Biochemist: What are the two proteins, and how does the starting design sit?

The target, a UPF0303 protein from Tremellomycetes: MSLGTLPKVTAYAVTDADSPAIRDLAAQQESAARFSTFSADAAWEVGSAIRAAFLERRVGDQGVIISIELFTGHRLFSAVVGAPPVVGPDNWAWAAAKLNVVRRFGVSSLRKGREFAAQGRTPEAKGLHFPEYACHGGGFPIYLANNDSGPIGAIVVSGLPQLDDHQLIVDALASLPHLLAK

The starting minibinder, 63 residues long: PTRDEIFEALEAWTREQLEAALEYSMRKLADADDDDPNDPATISYRRIERWFIRMMEYLLEQR

The two are predicted to dock like this:
């Protein structure tokens, strides 16, 4: 099933009742969004598409930060849209915390948060505390199609409600099917 | 980043920037009232925003 034909997580609410559906949809989105290759040029296309999609749907003075990093620490894309106080150091703290969830668990930060919620558990009970971790939407794994051993990095957005942060990434990837493996 | 690195980044801001950021964080916390208050993510989000609010209040007191 291609990424563009999947439902959006923004059709749900962040509640216990919806958590299994959000968890499972995020997993489907991740599976459909595997890259054939991933390069600095691909990161530019993805980051630019996220920025463009945000600007198209922006409400009022909303802002986001966009960060694309390999887990080796190599930053491939970094952008700020908006101005203080709407975007600031807190957004970068959130972004780093979401990236750490992807690095540790190999799944989107939304999926991990909804896994906990569906189990009736909190990330904090498992030692996952801010600012090190944030099991909230907006961190998305970069998987290569030929590698099931783990993602190589993460695409991160911070600044919107968590379902919107996550879906913004997915929408951008859906607009770039040439980057994705079949 | 660490808590110390976040604190240092905010410390570089002017009084006016801190006041605007504090007001915005308070608005975000108030807007979270529409979220499910028992969802783990809502609880965490509110705790984190209050933490940022306390940091900014402390920094404003030092000015």
């Amino acid at each position: 099933m291609s990424l563009g034909t999947l439902p959006k997580v923004t059709a749900y609410a962040v509640t216990d009742a919806d958590s299994p559906a959000i968890r499972d949809l995020a997993a489907q989105q991740e599976s459909a969004a595997r890259f054939s290759t991933f390069s600095a040029d691909a990161a530019w296309e993805v980051g630019s598409a996220i920025r463009a999609a945000f600007l198209e749907r922006r409400v009022g003075d909303q802002g986001v930060i966009i960060s694309i990093e390999l887990f080796t620490g190599h930053r491939l894309f970094s952008a700020v849209v908006g101005a203080p106080p709407v975007v600031g150091p807190d957004n970068w703290a959130w972004a780093a915390a979401k990236l750490n969830v992807v690095r540790r668990f190999g799944v989107s930060s939304l999926r991990k948060g909804r896994e906990f919620a569906a189990q009736g558990r909190t990330p904090e009970a498992k030692g996952l505390h801010f600012p090190e971790y944030a099991c909230h939407g907006g961190g998305f794994p970069i998987y290569l199609a030929n590698n099931d051993s783990g993602p190589i990095g993460a695409i991160v957005v911070s600044g919107l409600p968590q379902l919107d942060d996550h879906q913004l990434i997915v929408d951008a990837l859906a607009s770039l099917p040439h980057l994705l493996a079949k | 980043p660490t808590r110390d690195e976040i604190f240092e980044a905010l410390e570089a801001w002017t009084r006016e920037q801190l006041e605007a950021a504090l007001e915005y964080s308070m608005r975000k916390l108030a807007d979270a009232d529409d979220d499910d208050p028992n969802d783990p993510a809502t609880i965490s989000y509110r705790r984190i925003e209050r933490w940022f609010i306390r940091m900014m209040e402390y920094l404003l007191e030092q000015r």

Structural biologist: Every structure and binding change here comes from a computational model of the interface, not from measurement. The binder has three helices. Its first helix and the nearby W13 lie against target P89, A93 and P131. The second reaches target P85 and V86, with a salt bridge from binder K28 to target D90. The following loop passes target V14, D16 and R114, and the third helix covers target W94, E124 and F130.

Biochemist: In the first round, is W51M predicted to make a tighter or a looser binder?

Structural biologist: Tighter, by prediction. Binder W51, on the third helix, rests against target F130, and methionine does the same, so the contacts alone don't explain the gain. A slimmer, flexible hydrophobic chain may fit the ring more easily. W51M joins the baseline.

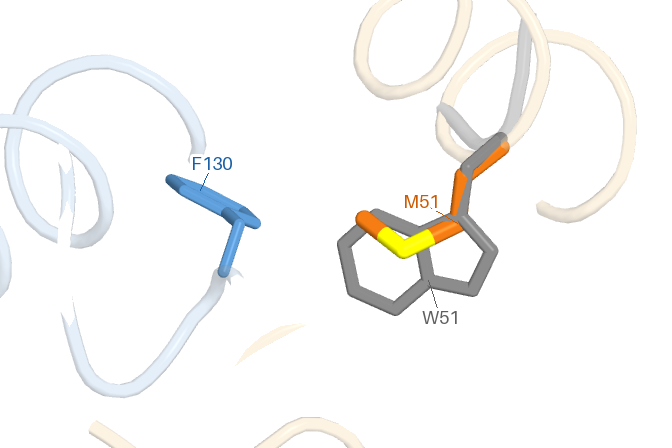
W51M beside target F130, with the old side chain gray, the new one orange and the target blue. Only one of the repeated predictions is pictured each time, with dashes for its possible hydrogen bonds; some don't hold up in repeat predictions, and the text doesn't count them.

Biochemist: Would P1Q+T2V be expected to raise or lower binding?

Structural biologist: Lower it, the model predicts. At the binder's N-terminus, P1 lies against target W92 and A93, while glutamine finds no lasting contact. Valine meets target A93 and P131, where T2 only grazes P131. Losing the nonpolar proline may outweigh that, but the two effects can't be separated. The baseline stays.

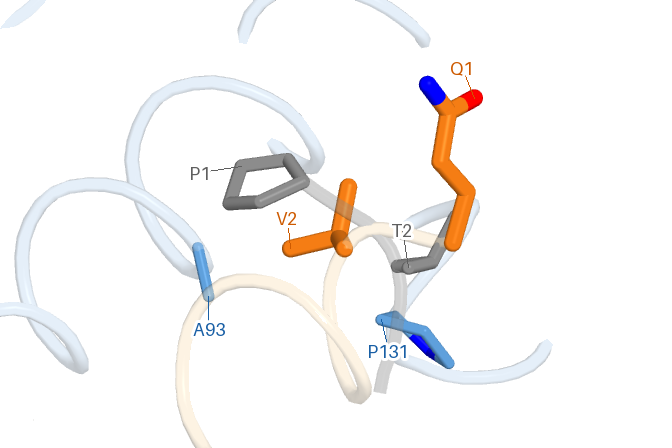
P1Q+T2V near target A93 and P131, with the old binder laid onto the new pose.

Biochemist: True or false: A41D+Y45Q boosts predicted affinity.

Structural biologist: False; predicted affinity falls steeply. On the third helix, binder A41 nestles against target H136 and shares a backbone hydrogen bond with it, while binder Y45 leans on target W94. The variant has no reliable placement. Adding charge in a snug spot or removing an aromatic partner could each be responsible.

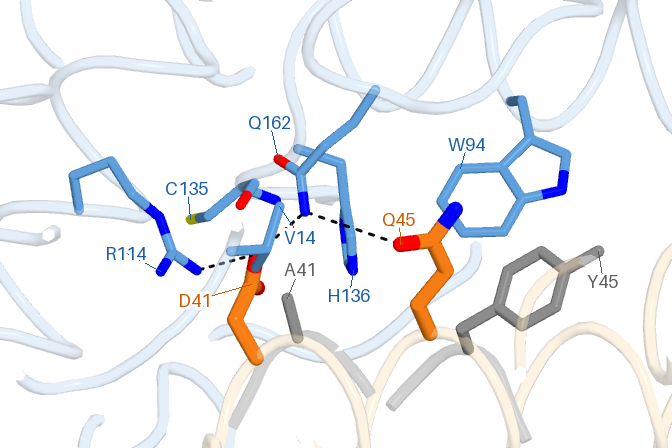
A41D+Y45Q with target residues including W94, R114 and H136.

Biochemist: Does computed binding drop with P1K+D36L?

Structural biologist: Yes, it is predicted to drop sharply. Lysine only brushes the target W92 and A93 patch that proline covers. In the binder's loop, D36 sits near the like-charged target D16, and leucine instead touches target V14 and T15. Binder R47 gains contact with target E124, but binder A41 comes off target H136. This round can't divide the blame.

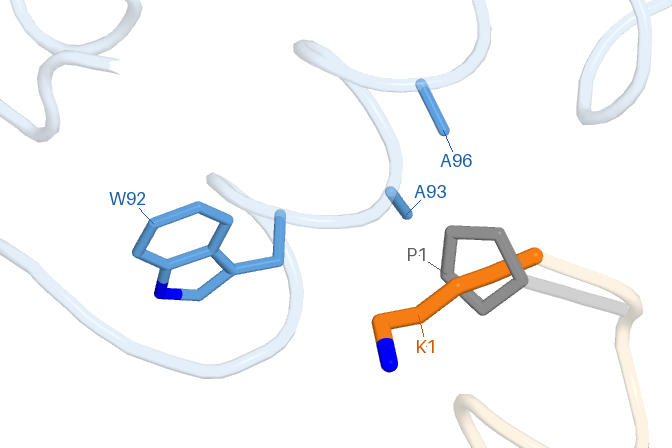
P1K beside target W92, A93 and A96.

Biochemist: Is D39E a gain or a loss?

Structural biologist: A large predicted loss. Binder D39, in that same loop, touches target V14 and forms a salt bridge with target R114, close to the negative D16. Glutamate keeps all this and also reaches target T15. Yet binder P40 loses target A117, and binder A41 loses target H136. I infer that the extra methylene displaces the start of the third helix.

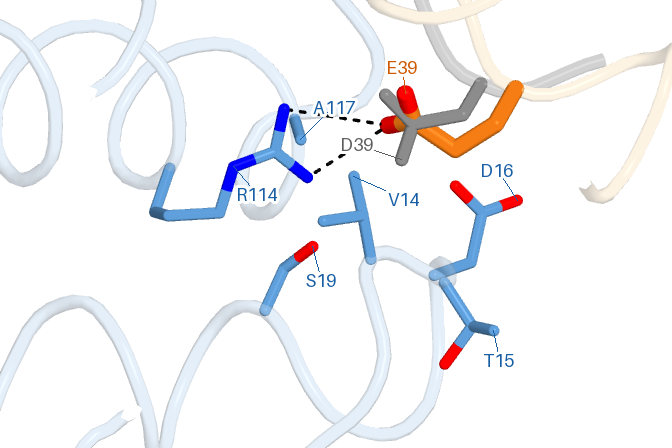
D39E among target residues including V14, T15, D16 and R114.

Biochemist: Is A20K modelled as a stronger or a weaker binder than the baseline?

Structural biologist: A weaker one, in the model. Binder A20, on the second helix, touches target P85, and so does lysine, leaving no clear explanation in the contacts. A small nonpolar group may suit the proline ring better than a long charged chain.

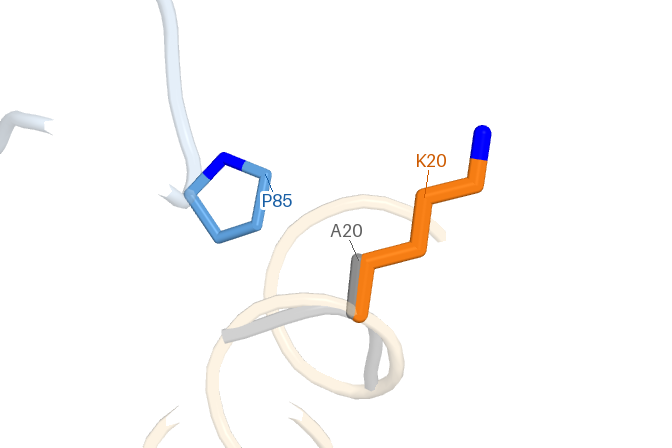
A20K beside target P85.

Biochemist: Is F52L predicted to bind more tightly or more loosely?

Structural biologist: Much more loosely, the prediction says. Binder F52, on the third helix, spans target D90 and F130. Leucine keeps D90 but no longer reaches F130. It is still hydrophobic, so the missing ingredient is probably the reach and flat face of the aromatic ring.

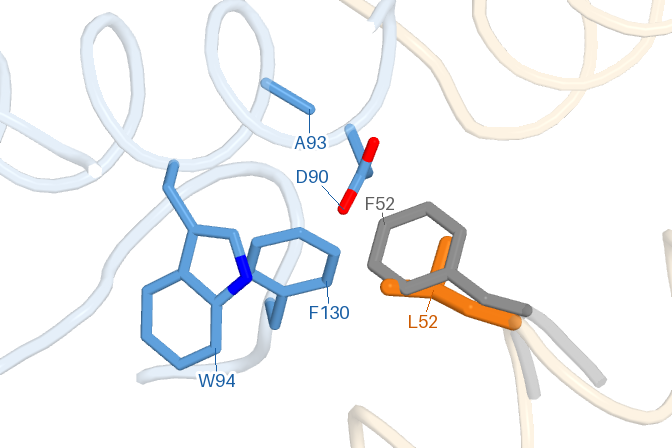
F52L with target D90, A93, W94 and F130.

Biochemist: Would D36L alone be predicted to raise or lower binding?

Structural biologist: It is expected to lower it greatly. The mutation removes a negative charge near target D16, but the model can no longer place the binder with confidence. So D36L is harmful without P1K. Aspartate often shapes loops through local hydrogen bonds, which may matter more here than the repulsion.

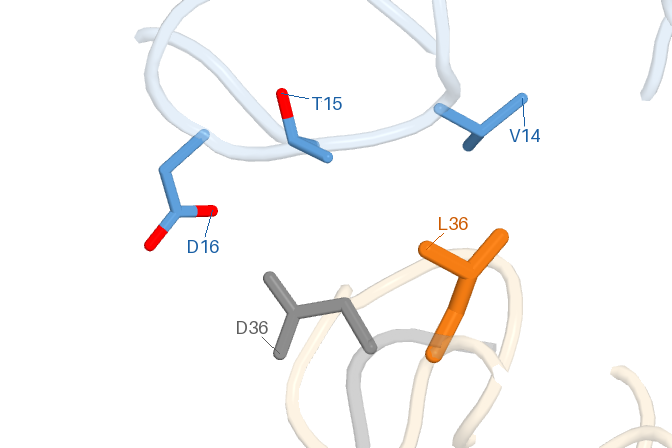
D36L near target V14, T15 and D16.

Biochemist: True or false: L10Y+Y24R increases computed affinity.

Structural biologist: True; predicted affinity rises substantially. On the first helix, binder L10 rests on target P89. Tyrosine keeps that contact and adds hydrogen bonds to the backbone and side chain of target D90. On the second helix, binder Y24 covers target P85 and V86, while arginine keeps only V86. Binder W13 now reaches P85, binder I6 gains contact with target P131, and binder E49 no longer sits close to the like-charged D90.

The tyrosine's hydrogen bonds are an appealing explanation, but neither mutation appears alone, so the credit belongs to the pair. Both join W51M in the baseline.

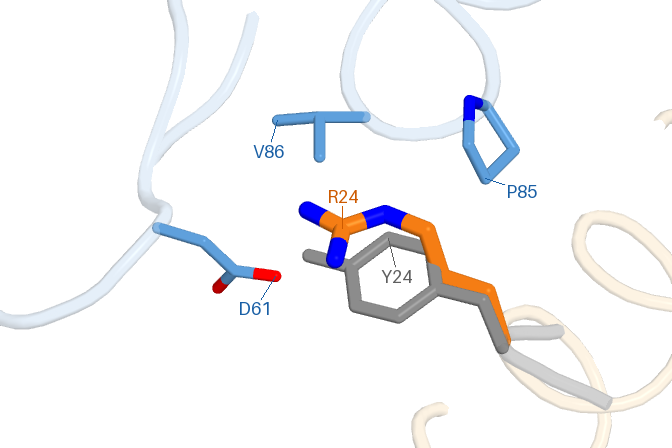
Y24R with target D61, P85 and V86.

Biochemist: Is binding expected to drop with A41T+M56K?

Structural biologist: Yes, the predicted drop is large, and no dependable pose emerges. Branched threonine could crowd the spot where binder A41 meets target H136. Binder M56, further along the third helix, has no consistent target contact, but lysine there might disturb the binder itself. Either could be the cause.

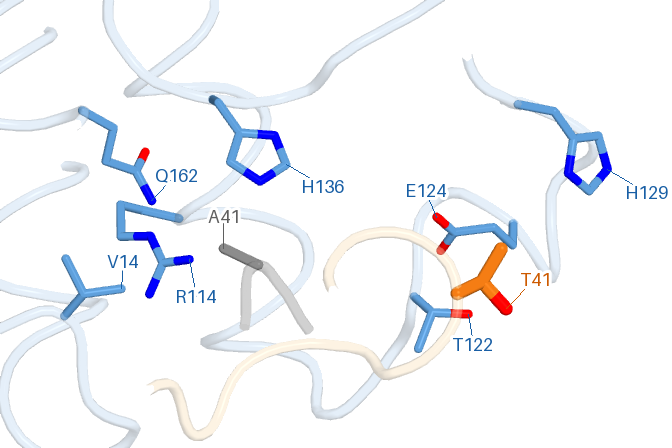
A41T near target residues including R114, E124 and H136, with the variant laid onto the earlier design's pose.

Biochemist: Is M56K by itself a gain or a loss?

Structural biologist: A heavy loss in the prediction, again without a trustworthy pose. With no steady target contact to lose, the interface doesn't explain it. Methionine may support the packing of the binder's own helices, where a charge would be costly. Since M56K is enough to do this, the previous round says little about A41T.

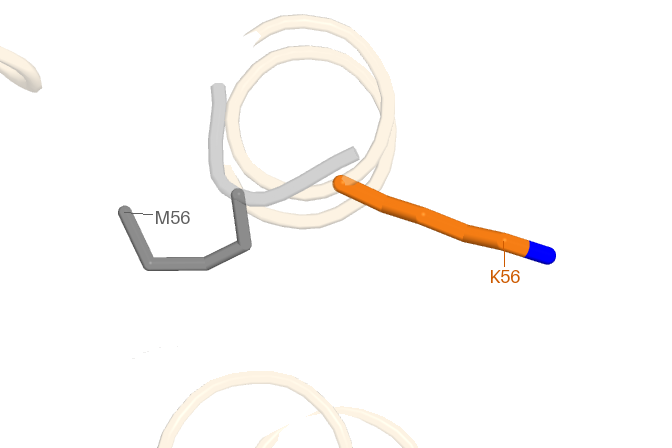
M56K with the variant laid onto the earlier design's pose and no target residue close enough to draw.

Biochemist: Is D39E+S44T predicted to be stronger or weaker than the baseline?

Structural biologist: Far weaker, as modelled. Glutamate again retains the salt bridge to target R114 and adds target T15. On the third helix, threonine preserves binder S44's hydrogen bond to target E124 and also presses against E124 and H136. These added contacts don't account for a loss, though D39E's earlier result makes it a suspect.

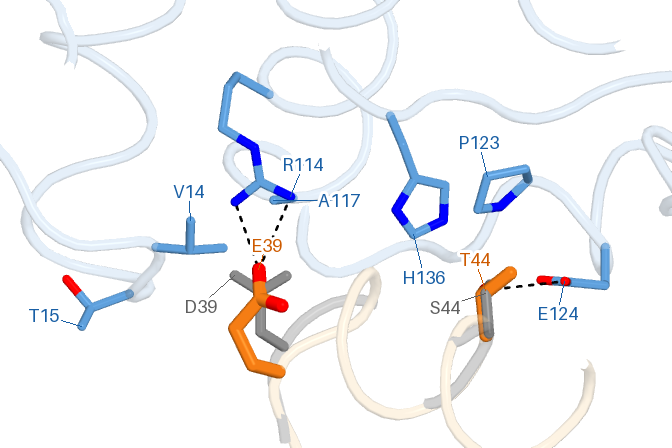
D39E+S44T with target residues including V14, R114, E124 and H136.

Biochemist: Is P1M+S44T modelled as tighter or looser?

Structural biologist: Neither; predicted affinity roughly matches the baseline. Methionine touches target W92 and A93, where proline in this baseline touches only A93. Threonine again holds the hydrogen bond to target E124 and contacts H136. Both look tolerable, although opposing effects could cancel. Neither is carried forward.

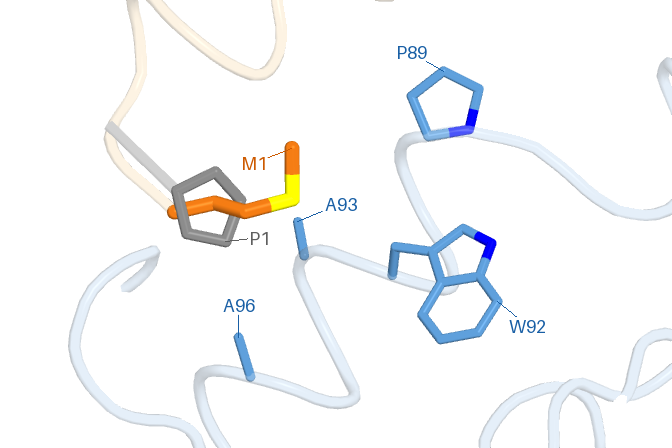
P1M beside target P89, W92, A93 and A96.

Biochemist: On the current baseline, would D39E alone be expected to raise or lower binding?

Structural biologist: Lower it, by prediction, though less severely than before. The salt bridge to target R114 survives, and binder P40 and I43 pick up target R121 and T122, respectively. But binder A41 again loses target H136. The same charge on a longer side chain appears to shift the neighboring residues, so aspartate stays.

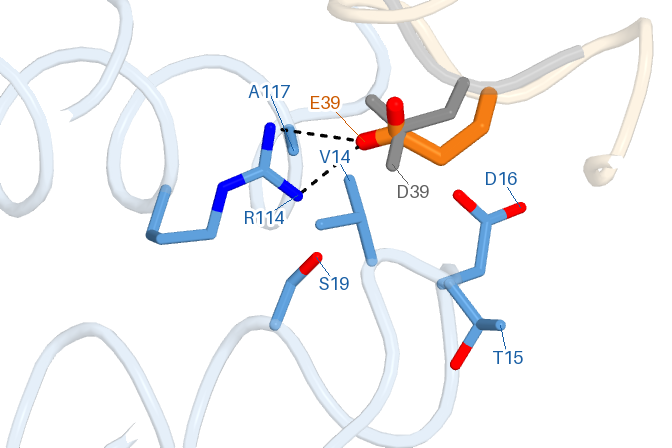
D39E with target residues including T15, D16, R114 and A117.

Biochemist: True or false: R47V boosts modelled affinity.

Structural biologist: False; predicted affinity stays about level. Binder R47, on the third helix, forms a salt bridge with target E124 in the starting design, but hardly reaches it in this baseline. Valine makes no stable contact, so there seems little to lose or gain. The baseline keeps arginine.

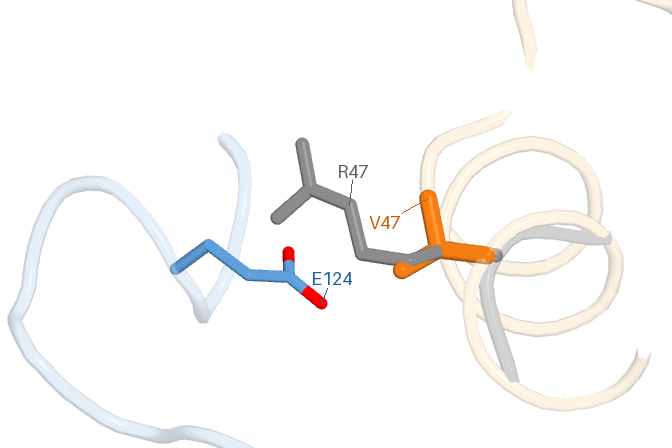
R47V near target E124.

Biochemist: Does predicted binding drop with D36M?

Structural biologist: Yes, steeply in the prediction. Methionine trades the charge near target D16 for contact with target T15. Binder D39 moves from target V14 to T15, and binder P40 gains target G120 and R121. Meanwhile binder A41 loses target H136, and binder K28 loses its salt bridge to target D90. As with leucine, a hydrophobic replacement seems to unsettle the loop and its surroundings.

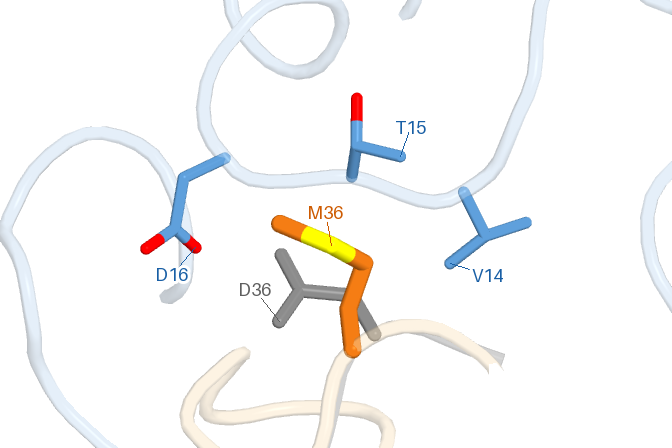
D36M near target V14, T15 and D16.

Biochemist: Which design comes out best overall?

Structural biologist: The one carrying L10Y+Y24R+W51M. It is predicted to bind far better than the start, with a confidently modelled interface.

Its sequence: PTRDEIFEAYEAWTREQLEAALERSMRKLADADDDDPNDPATISYRRIERMFIRMMEYLLEQR

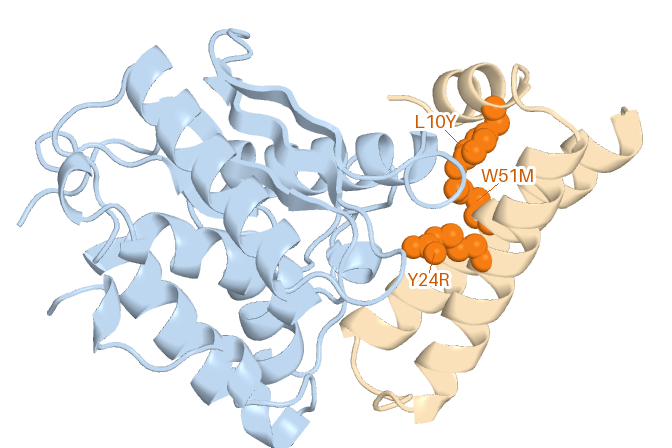
The whole final complex, with the target pale blue, the binder pale orange and the side chains that differ from the start as orange spheres.

Biochemist: What does this target want from a binder?

Structural biologist: The predictions favor nonpolar cover for its prolines and aromatic rings, supported by well-placed polar groups. Around target P84 to D90, that means binder W13, a small A20, and Y10 together with R24, with the tyrosine and K28 both engaging D90. On target W94 and F130, they favor binder Y45 and I48, methionine over tryptophan at 51, and phenylalanine over leucine at 52.

They also favor a short acidic residue at binder 39 facing target R114, an undisturbed A41 against target H136, and a hydroxyl at 44 for target E124. Binder 47 seems permissive, and position 1 appears to accept proline or methionine, though its replacements all come paired with other mutations.

The changes to avoid, on these predictions, are lysine at binder 20 or 56, a longer acid at 39, and hydrophobic replacements for D36, despite its like-charged neighbor. Extra contacts from that loop repeatedly accompany weaker predicted binding, often as binder A41 comes away from target H136.